Editing a minibinder against SecA

The starting design is an 81-residue minibinder directed at part of the preprotein translocase subunit SecA from Bacillaceae.

Target sequence: MLTKVKMLFSDSGREIKRLSKLVEKVNSLELKYEKMSDEELRYMTTLFKEELKKGKTIDDIKIEAFAAVREASKRVLGLRHYDVQLIGGFVLHEGSIAEMQTGEGKTLVATLPSYLHALEGKGVHIITANEYFVLSKIFR

Starting binder: MKVVEMTKSEFKELLDELAEEADSVEYEELDNDNTEIVTFSFKEGDLEVHIMVIKLPNGEYVVIYKGDEYGIFKVRIVEER

Structure prediction before any mutation:
């Protein structure tokens, strides 16, 4: 079965190589964020917003932002994003799908781009209790 | 990104086989069925394998694989013969 899915891969996997490098960078920050107190973790939102005011884009901070969300999810829900969930988060971010959230489903993956887009003050809807609790940990 | 064309029935068969073999299946839904995410998890000894299927609003799907390596492809649904 898994072999059948693996046979669908392409040798021209430039897209997955790009995305996997982003995941590697997020994973490299895990110890940094684990050591933060709750107060330090919450303060990262202030720092990210300051960087945006200085001219950076949410694309420039997405790796650190995803690291922060994963740590908040671990603390609030006891759930650590898998590597595929980080990839999924980047895919949703690049498609701007996080701004289309209006349902009542539960989603761990969407917390990643939702936080990132919310830093700009855009109208990001909170669609689940889990998403709300994770985001509330990082926002005031 | 590699695009793989399948009929709806071929794709359903693939998802059914993944669900049958997976050790666990996690379902997430965004935006009233416009975006859905299913994650299939497999344990093969010490190796954890995850396959994530994202239904996009345009009706295409993205399939992401992580095991001993990464993989990604898009599925485009085509008409039955």
């Amino acid at each position: 079965m898994l072999t059948k899915v693996k046979m669908l891969f392409s040798d021209s996997g430039r897209e997955i190589k790009r995305l996997s490098k982003l995941v590697e960078k997020v994973n490299s920050l895990e110890l940094k964020y684990e050591k933060m107190s709750d107060e330090e973790l919450r303060y990262m939102t202030t720092l990210f917003k300051e960087e945006l005011k200085k001219g950076k884009t949410i694309d420039d901070i997405k790796i650190e932002a995803f690291a922060a969300v994963r740590e908040a999810s671990k603390r609030v829900l006891g759930l650590r994003h898998y590597d595929v969930q980080l990839i999924g988060g980047f895919v949703l971010h690049e498609g701007s799908i996080a701004e289309m959230q209006t349902g009542e489903g539960k989603t761990l993956v969407a917390t990643l781009p939702s936080y990132l887009h919310a830093l700009e003050g855009k109208g990001v809807h909170i669609i689940t209790a889990n998403e709300y609790f994770v985001l509330s940990k990082i926002f005031r | 990104m590699k695009v793989v064309e399948m009929t709806k029935s071929e794709f359903k068969e693939l998802l059914d086989e993944l669900a049958e073999e997976a050790d666990s299946v996690e379902y997430e839904e965004l935006d009233n069925d416009n975006t859905e995410i299913v994650t299939f998890s497999f344990k093969e000894g010490d190796l954890e394998v995850h396959i994530m299927v994202i239904k996009l609003p345009n009706g295409e799907y993205v399939v992401i694989y992580k095991g001993d390596e990464y993989g990604i492809f898009k599925v485009r649904i085509v008409e039955e013969r």

The binder's first helix and several strands gather around the target's N-terminal residues M1, L2, V5, L8 and F9. Its sheet also lies across target Y82 to I87 and reaches target T107 to A110. Every structure and effect on binding here is a computational prediction, not a measurement. Each design is compared with the reference, the best design up to that point, and edits always name binder residues.

1. Binder K66, on the fifth strand, rests against target D83. Is K66E predicted to hurt binding? No, binding is essentially unchanged, and the reference stays. The glutamate brings a like charge near D83, but it also touches target V84 and hydrogen-bonds to its backbone, which may offset the repulsion.

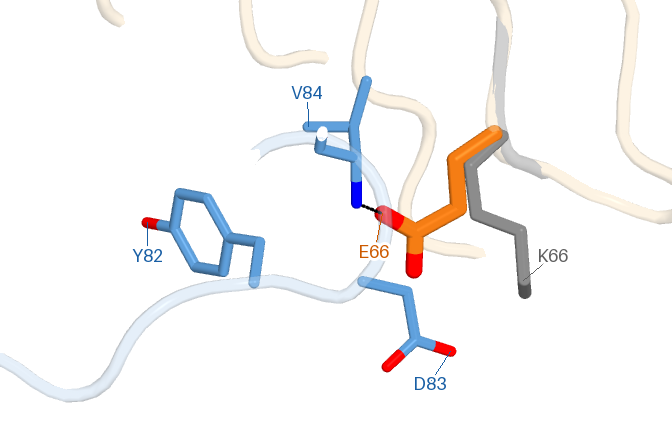
K66E beside target Y82, D83 and V84, with the old side chain in gray, the new one in orange and target residues in blue. Dashes in these pictures mark polar contacts in a single prediction; the discussion ignores those that don't recur across predictions.

2. Binder Y70, on the sixth strand, touches target I16, S20, D83 and I87 and hydrogen-bonds to D83. Is Y70K expected to enhance affinity, reduce it or leave it alone? Enhance it, and this design becomes the reference. The lysine keeps only I16 and S20, but binder I54 and V62 now reach target V91, and binder Y65 reaches target L2. Removing the ring may let the sheet settle against more hydrophobic surface.

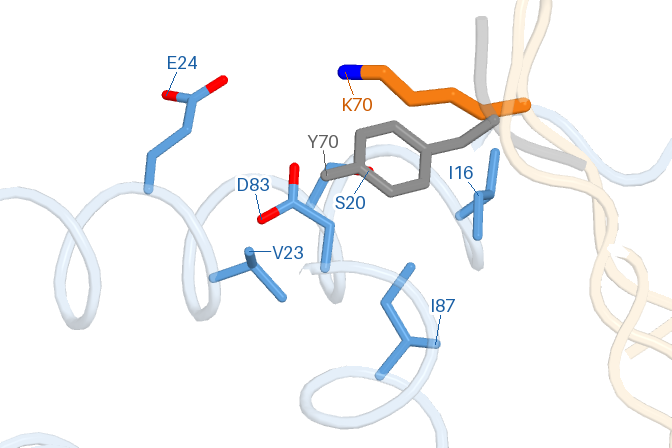
Y70K with target I16, S20, D83 and I87.

3. Binder F73, also on the sixth strand, lies against target V5, L8 and F9. True or false: the F73I design and the reference are predicted to bind about equally? True, so the reference stands. Isoleucine gives up V5 but holds L8 and F9, while nearby contacts rearrange. A smaller hydrophobic side chain apparently suffices.

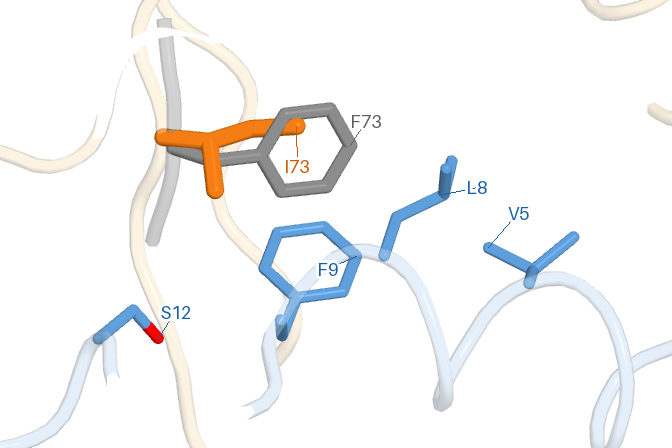
F73I with target V5, L8 and F9.

4. Binder I51, on the fourth strand, contacts target V5. Is the I51V design a stronger or weaker predicted binder? Neither, and the edit is not kept. Valine only grazes target L2, and binder F73 also loses V5, suggesting that these particular contacts with V5 are dispensable.

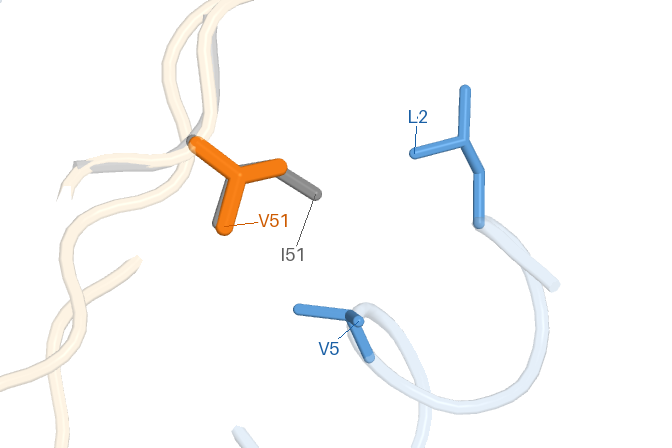
I51V near target L2 and V5.

5. Binder T35, on the third strand, brushes target L92. M52, on the fourth, sits against target V84 and Q85, and K66 now touches V84 and forms a salt bridge with target D83. Does T35I + M52L + K66E increase, decrease or preserve predicted binding? It increases it, and all three edits enter the reference.

I35 meets target I97, L52 keeps the methionine's partners, and E66 stays beside D83 and V84 without the salt bridge. Binder E26 gains a hydrogen bond to target Q85, and binder E28 one to the backbone of target A110. Better hydrophobic fit is plausible, since K66E alone was neutral earlier, but no single edit can be credited.

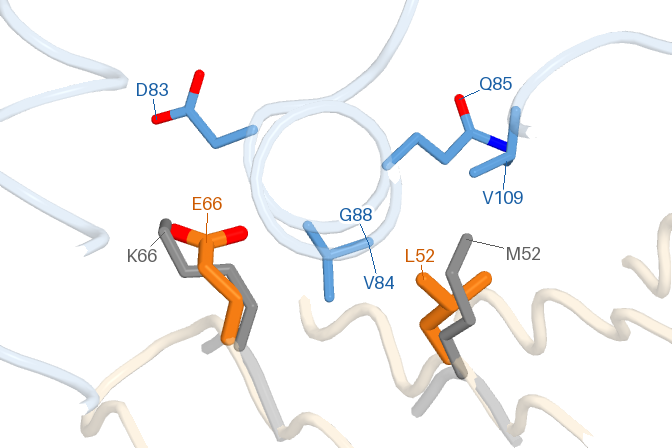
M52L and K66E with target D83, V84 and Q85.

6. Binder L30, on the second strand, touches target M100, T102 and A110. L52 touches target V84 and Q85, and F73 target V5, L8 and F9. Does L30V + L52I + F73L hurt modelled binding? Yes, and the edits are dropped. V30 retains only M100, L73 loses V5, and I52 adds target V109. The shorter reach at 30 or the branching next to the backbone at 52 could be responsible, but this design cannot separate the edits.

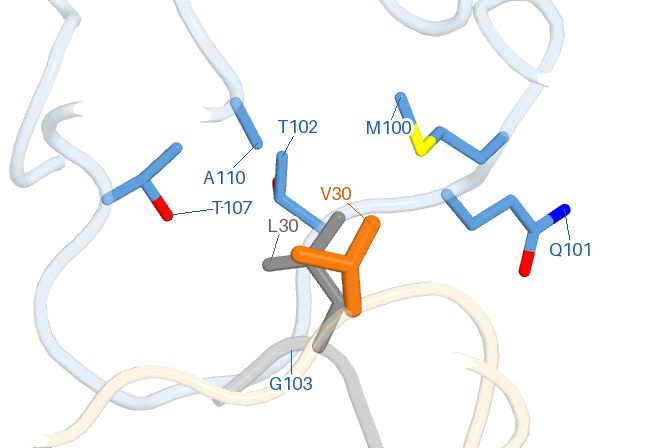
L30V with target M100, T102 and A110.

7. Binder D33, in a loop, contacts target M100 and Q101 and hydrogen-bonds to the Q101 backbone. E79, in another loop, has no lasting contact with the target. Is D33R + E79P affinity-enhancing, reducing or neutral in the prediction? Neutral, so the reference is retained. R33 keeps M100 and bonds to the backbone of target E99 instead, perhaps an even trade. P79 makes no consistent contact either.

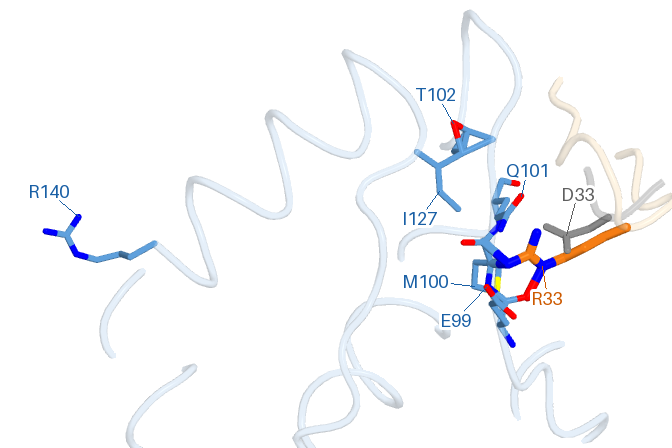
D33R with target E99, M100 and Q101.

8. Binder H50, on the fourth strand, nestles against target Y82 and V84. Suppose the H50R design is said to match the reference in predicted binding: is that true? No, it binds worse and is set aside. Arginine touches the same residues, but binder E26 loses its bond to target Q85, and binder E28 loses target V109 and its bond to the A110 backbone. The longer, charged side chain may shift the sheet.

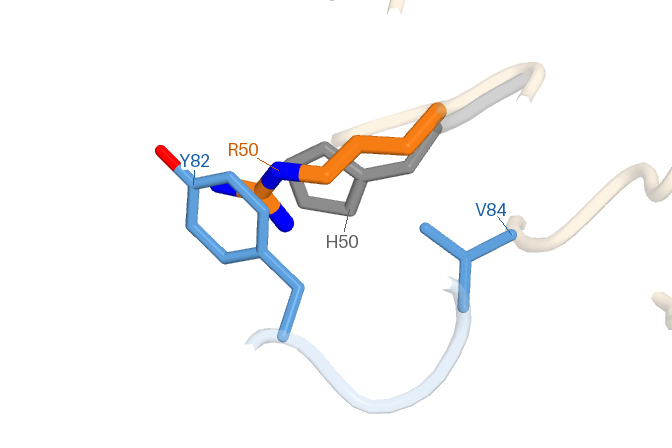
H50R against target Y82 and V84.

9. H50F puts a nonpolar ring where that histidine meets target Y82 and V84. Is the predicted binding stronger or weaker? Weaker, and histidine stays. Phenylalanine keeps both neighbours, yet the same E26 and E28 contacts vanish. Aromatic character is apparently not enough, and histidine's compact size or polarity may matter.

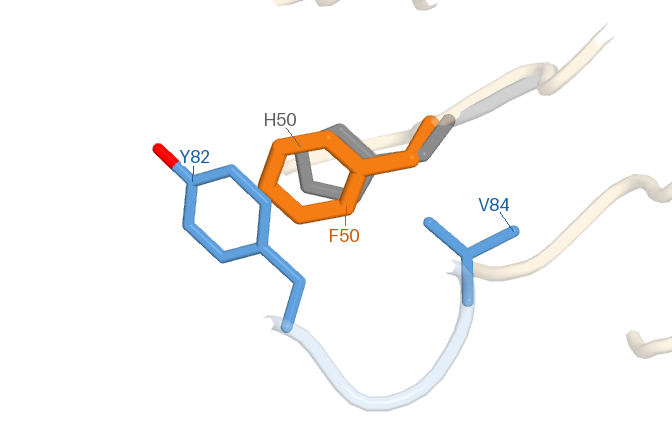
H50F against target Y82 and V84.

10. Binder V49, on the fourth strand, touches target L2. Does V49L raise, lower or maintain computed binding? It maintains it, and the reference carries on. Leucine only skims L2. Binder K70 gains a salt bridge to target D83 while binder E69 loses one to target K6, so the shifts may cancel.

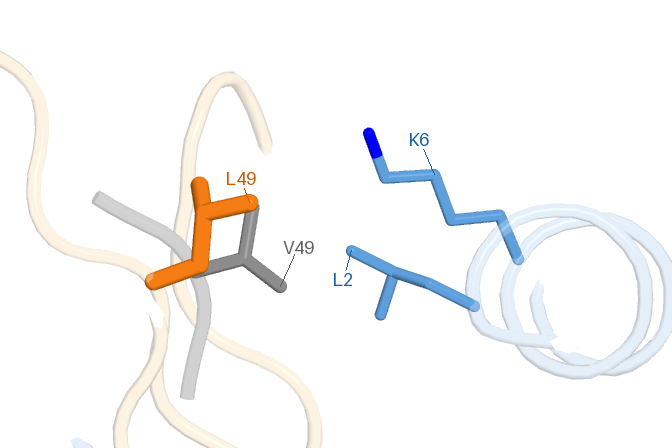
V49L near target L2 and K6.

11. Binder L52 lies against target V84 and Q85. Is L52V expected to hurt binding? Yes, so leucine remains. Valine still touches both, and the changes elsewhere are modest: binder E66 bonds to the V84 backbone, and binder D33 leaves target M100. The contacts do not clearly explain the drop, though valine may fill the space less well.

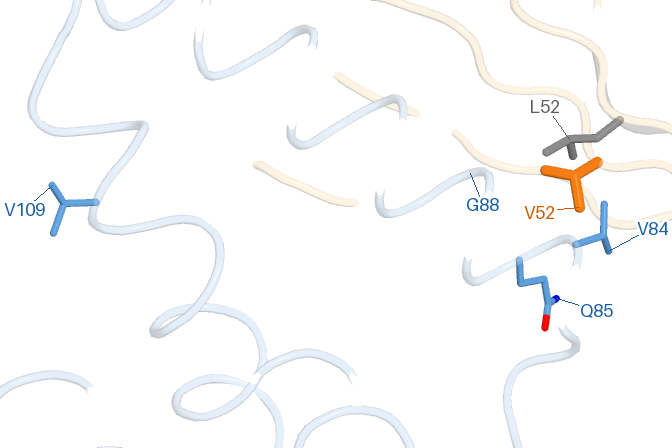
L52V with target V84, Q85, G88 and V109.

12. Binder E28, on the second strand, contacts target T107, L108 and V109 and hydrogen-bonds to the backbone of L108, V109 and A110. H50 adjoins target Y82 and V84. Which describes the prediction for E28D + H50F: affinity-enhancing, reducing or neutral? Reducing, and neither edit is kept.

D28 touches only T107, seemingly too short to reach the backbone groups. F50 keeps its neighbours, but the bond from binder E26 to target Q85 goes again. H50F is unfavorable alone, so the cost of E28D is uncertain.

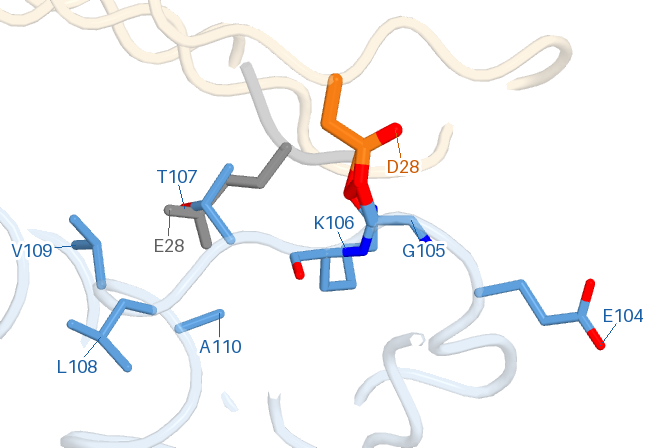
E28D beside target T107, L108, V109 and A110.

13. Binder F42, on the third strand, rests on target L2. True or false: F42V leaves predicted binding about level with the reference? True, and the reference is unchanged. Valine still reaches L2, so this contact does not seem to need a ring.

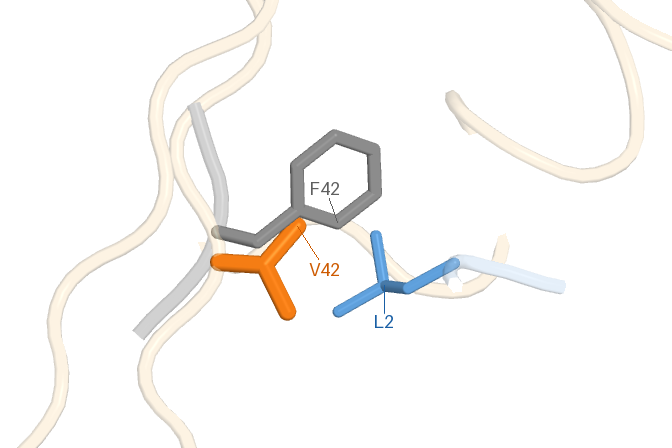
F42V beside target L2.

14. Binder L52 touches target V84 and Q85, and K70 now touches only target I16. Does L52A + K70Y make a stronger or weaker binder in the model? A weaker one, which is not carried forward. Y70 recovers its original contacts, including the hydrogen bond to target D83. A52 loses Q85, binder I54 leaves target L92, and binder E28 loses its bond to target A110. Either edit could contribute, as both a smaller residue at 52 and tyrosine at 70 fared worse in earlier comparisons.

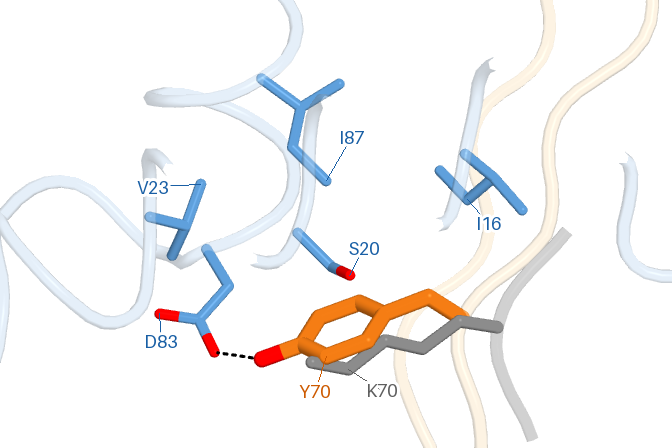
K70Y with target I16, S20, D83 and I87.

15. L52F places an aromatic ring where binder L52 meets target V84 and Q85. Is predicted binding increased, decreased or unchanged? Greatly decreased, and the reference holds. The design cannot be placed reliably on the target, so there are no new contacts to read. The ring is probably too bulky for this spot.

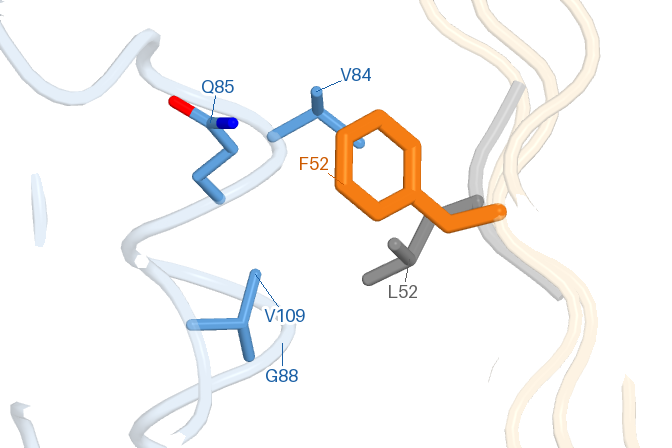
L52F with target V84, Q85, G88 and V109.

16. Binder K8, in the first helix, and D31, in a loop, make no persistent contact with the target in the reference. Does K8E + D31K hurt predicted binding? No, it helps, and this design becomes the reference. Neither new side chain engages the target, although binder I72 regains a backbone hydrogen bond to target S12. That bond also appears in neutral designs, so the contacts leave the gain unexplained.

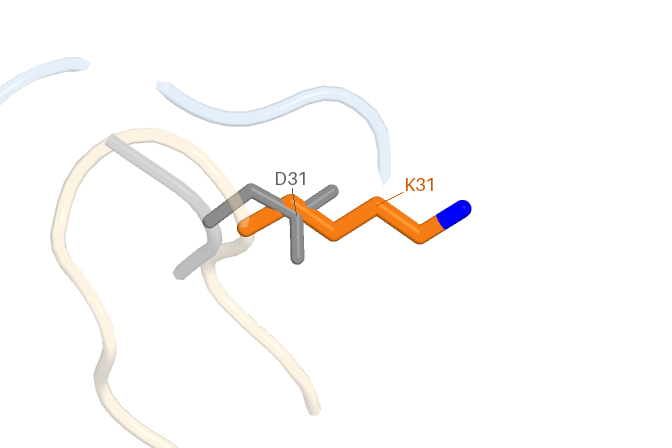
D31K, with no target residue near enough to be drawn.

17. In the updated reference, binder H50 still meets target Y82 and V84. Is H50R expected to enhance, reduce or preserve affinity here? Reduce it, so the edit is discarded. Arginine keeps both neighbours, and new polar contacts form elsewhere, including a salt bridge from binder K70 to target D83. However, the bonds from binder E26 to target Q85 and binder E28 to target A110 break again, and binder T39 leaves Y82. This fits the idea that histidine helps position the sheet.

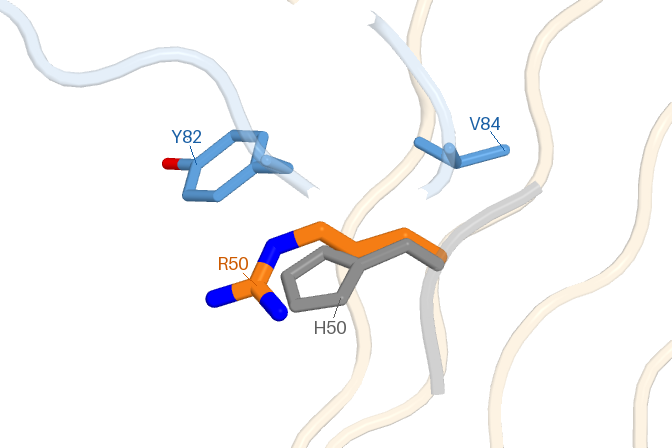
H50R in the updated reference, against target Y82 and V84.

The best design overall is design 16, which carries K8E + D31K + T35I + M52L + K66E + Y70K. It is predicted to bind far better than the starting design, and its modelled interface is confident.

Final binder: MKVVEMTESEFKELLDELAEEADSVEYEELKNDNIEIVTFSFKEGDLEVHILVIKLPNGEYVVIYEGDEKGIFKVRIVEER

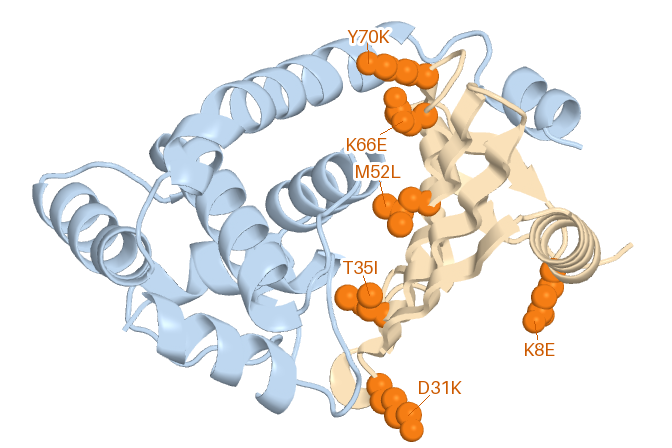
The whole final complex, with the target in pale blue, the binder in pale orange and the side chains that differ from the start as orange spheres.

The predictions favor a close fit around target Y82, V84 and Q85. Binder position 52 suits a medium-sized hydrophobic residue, with leucine the preferred choice: valine is worse, phenylalanine far worse, and isoleucine and alanine appear only in weaker combinations. Position 50 favors histidine over arginine or phenylalanine. The best design also has binder E26 bonding to target Q85 and a full-length glutamate at 28 reaching the backbone of target L108 to A110, although neither is tested alone.

Lysine is favored over tyrosine at binder position 70, with binder I54, V62 and I64 covering the hydrophobic surface of target I87, V91 and L92. The target's N-terminal helix is more forgiving, accepting alternative hydrophobic side chains at binder positions 42, 49, 51 and 73 with no predicted gain or loss. Charge pairing with target D83 appears optional. The changes to avoid are shrinking or enlarging the side chain at 52, putting a larger one at 50, and disturbing the hydrogen bonds made by E26 and E28.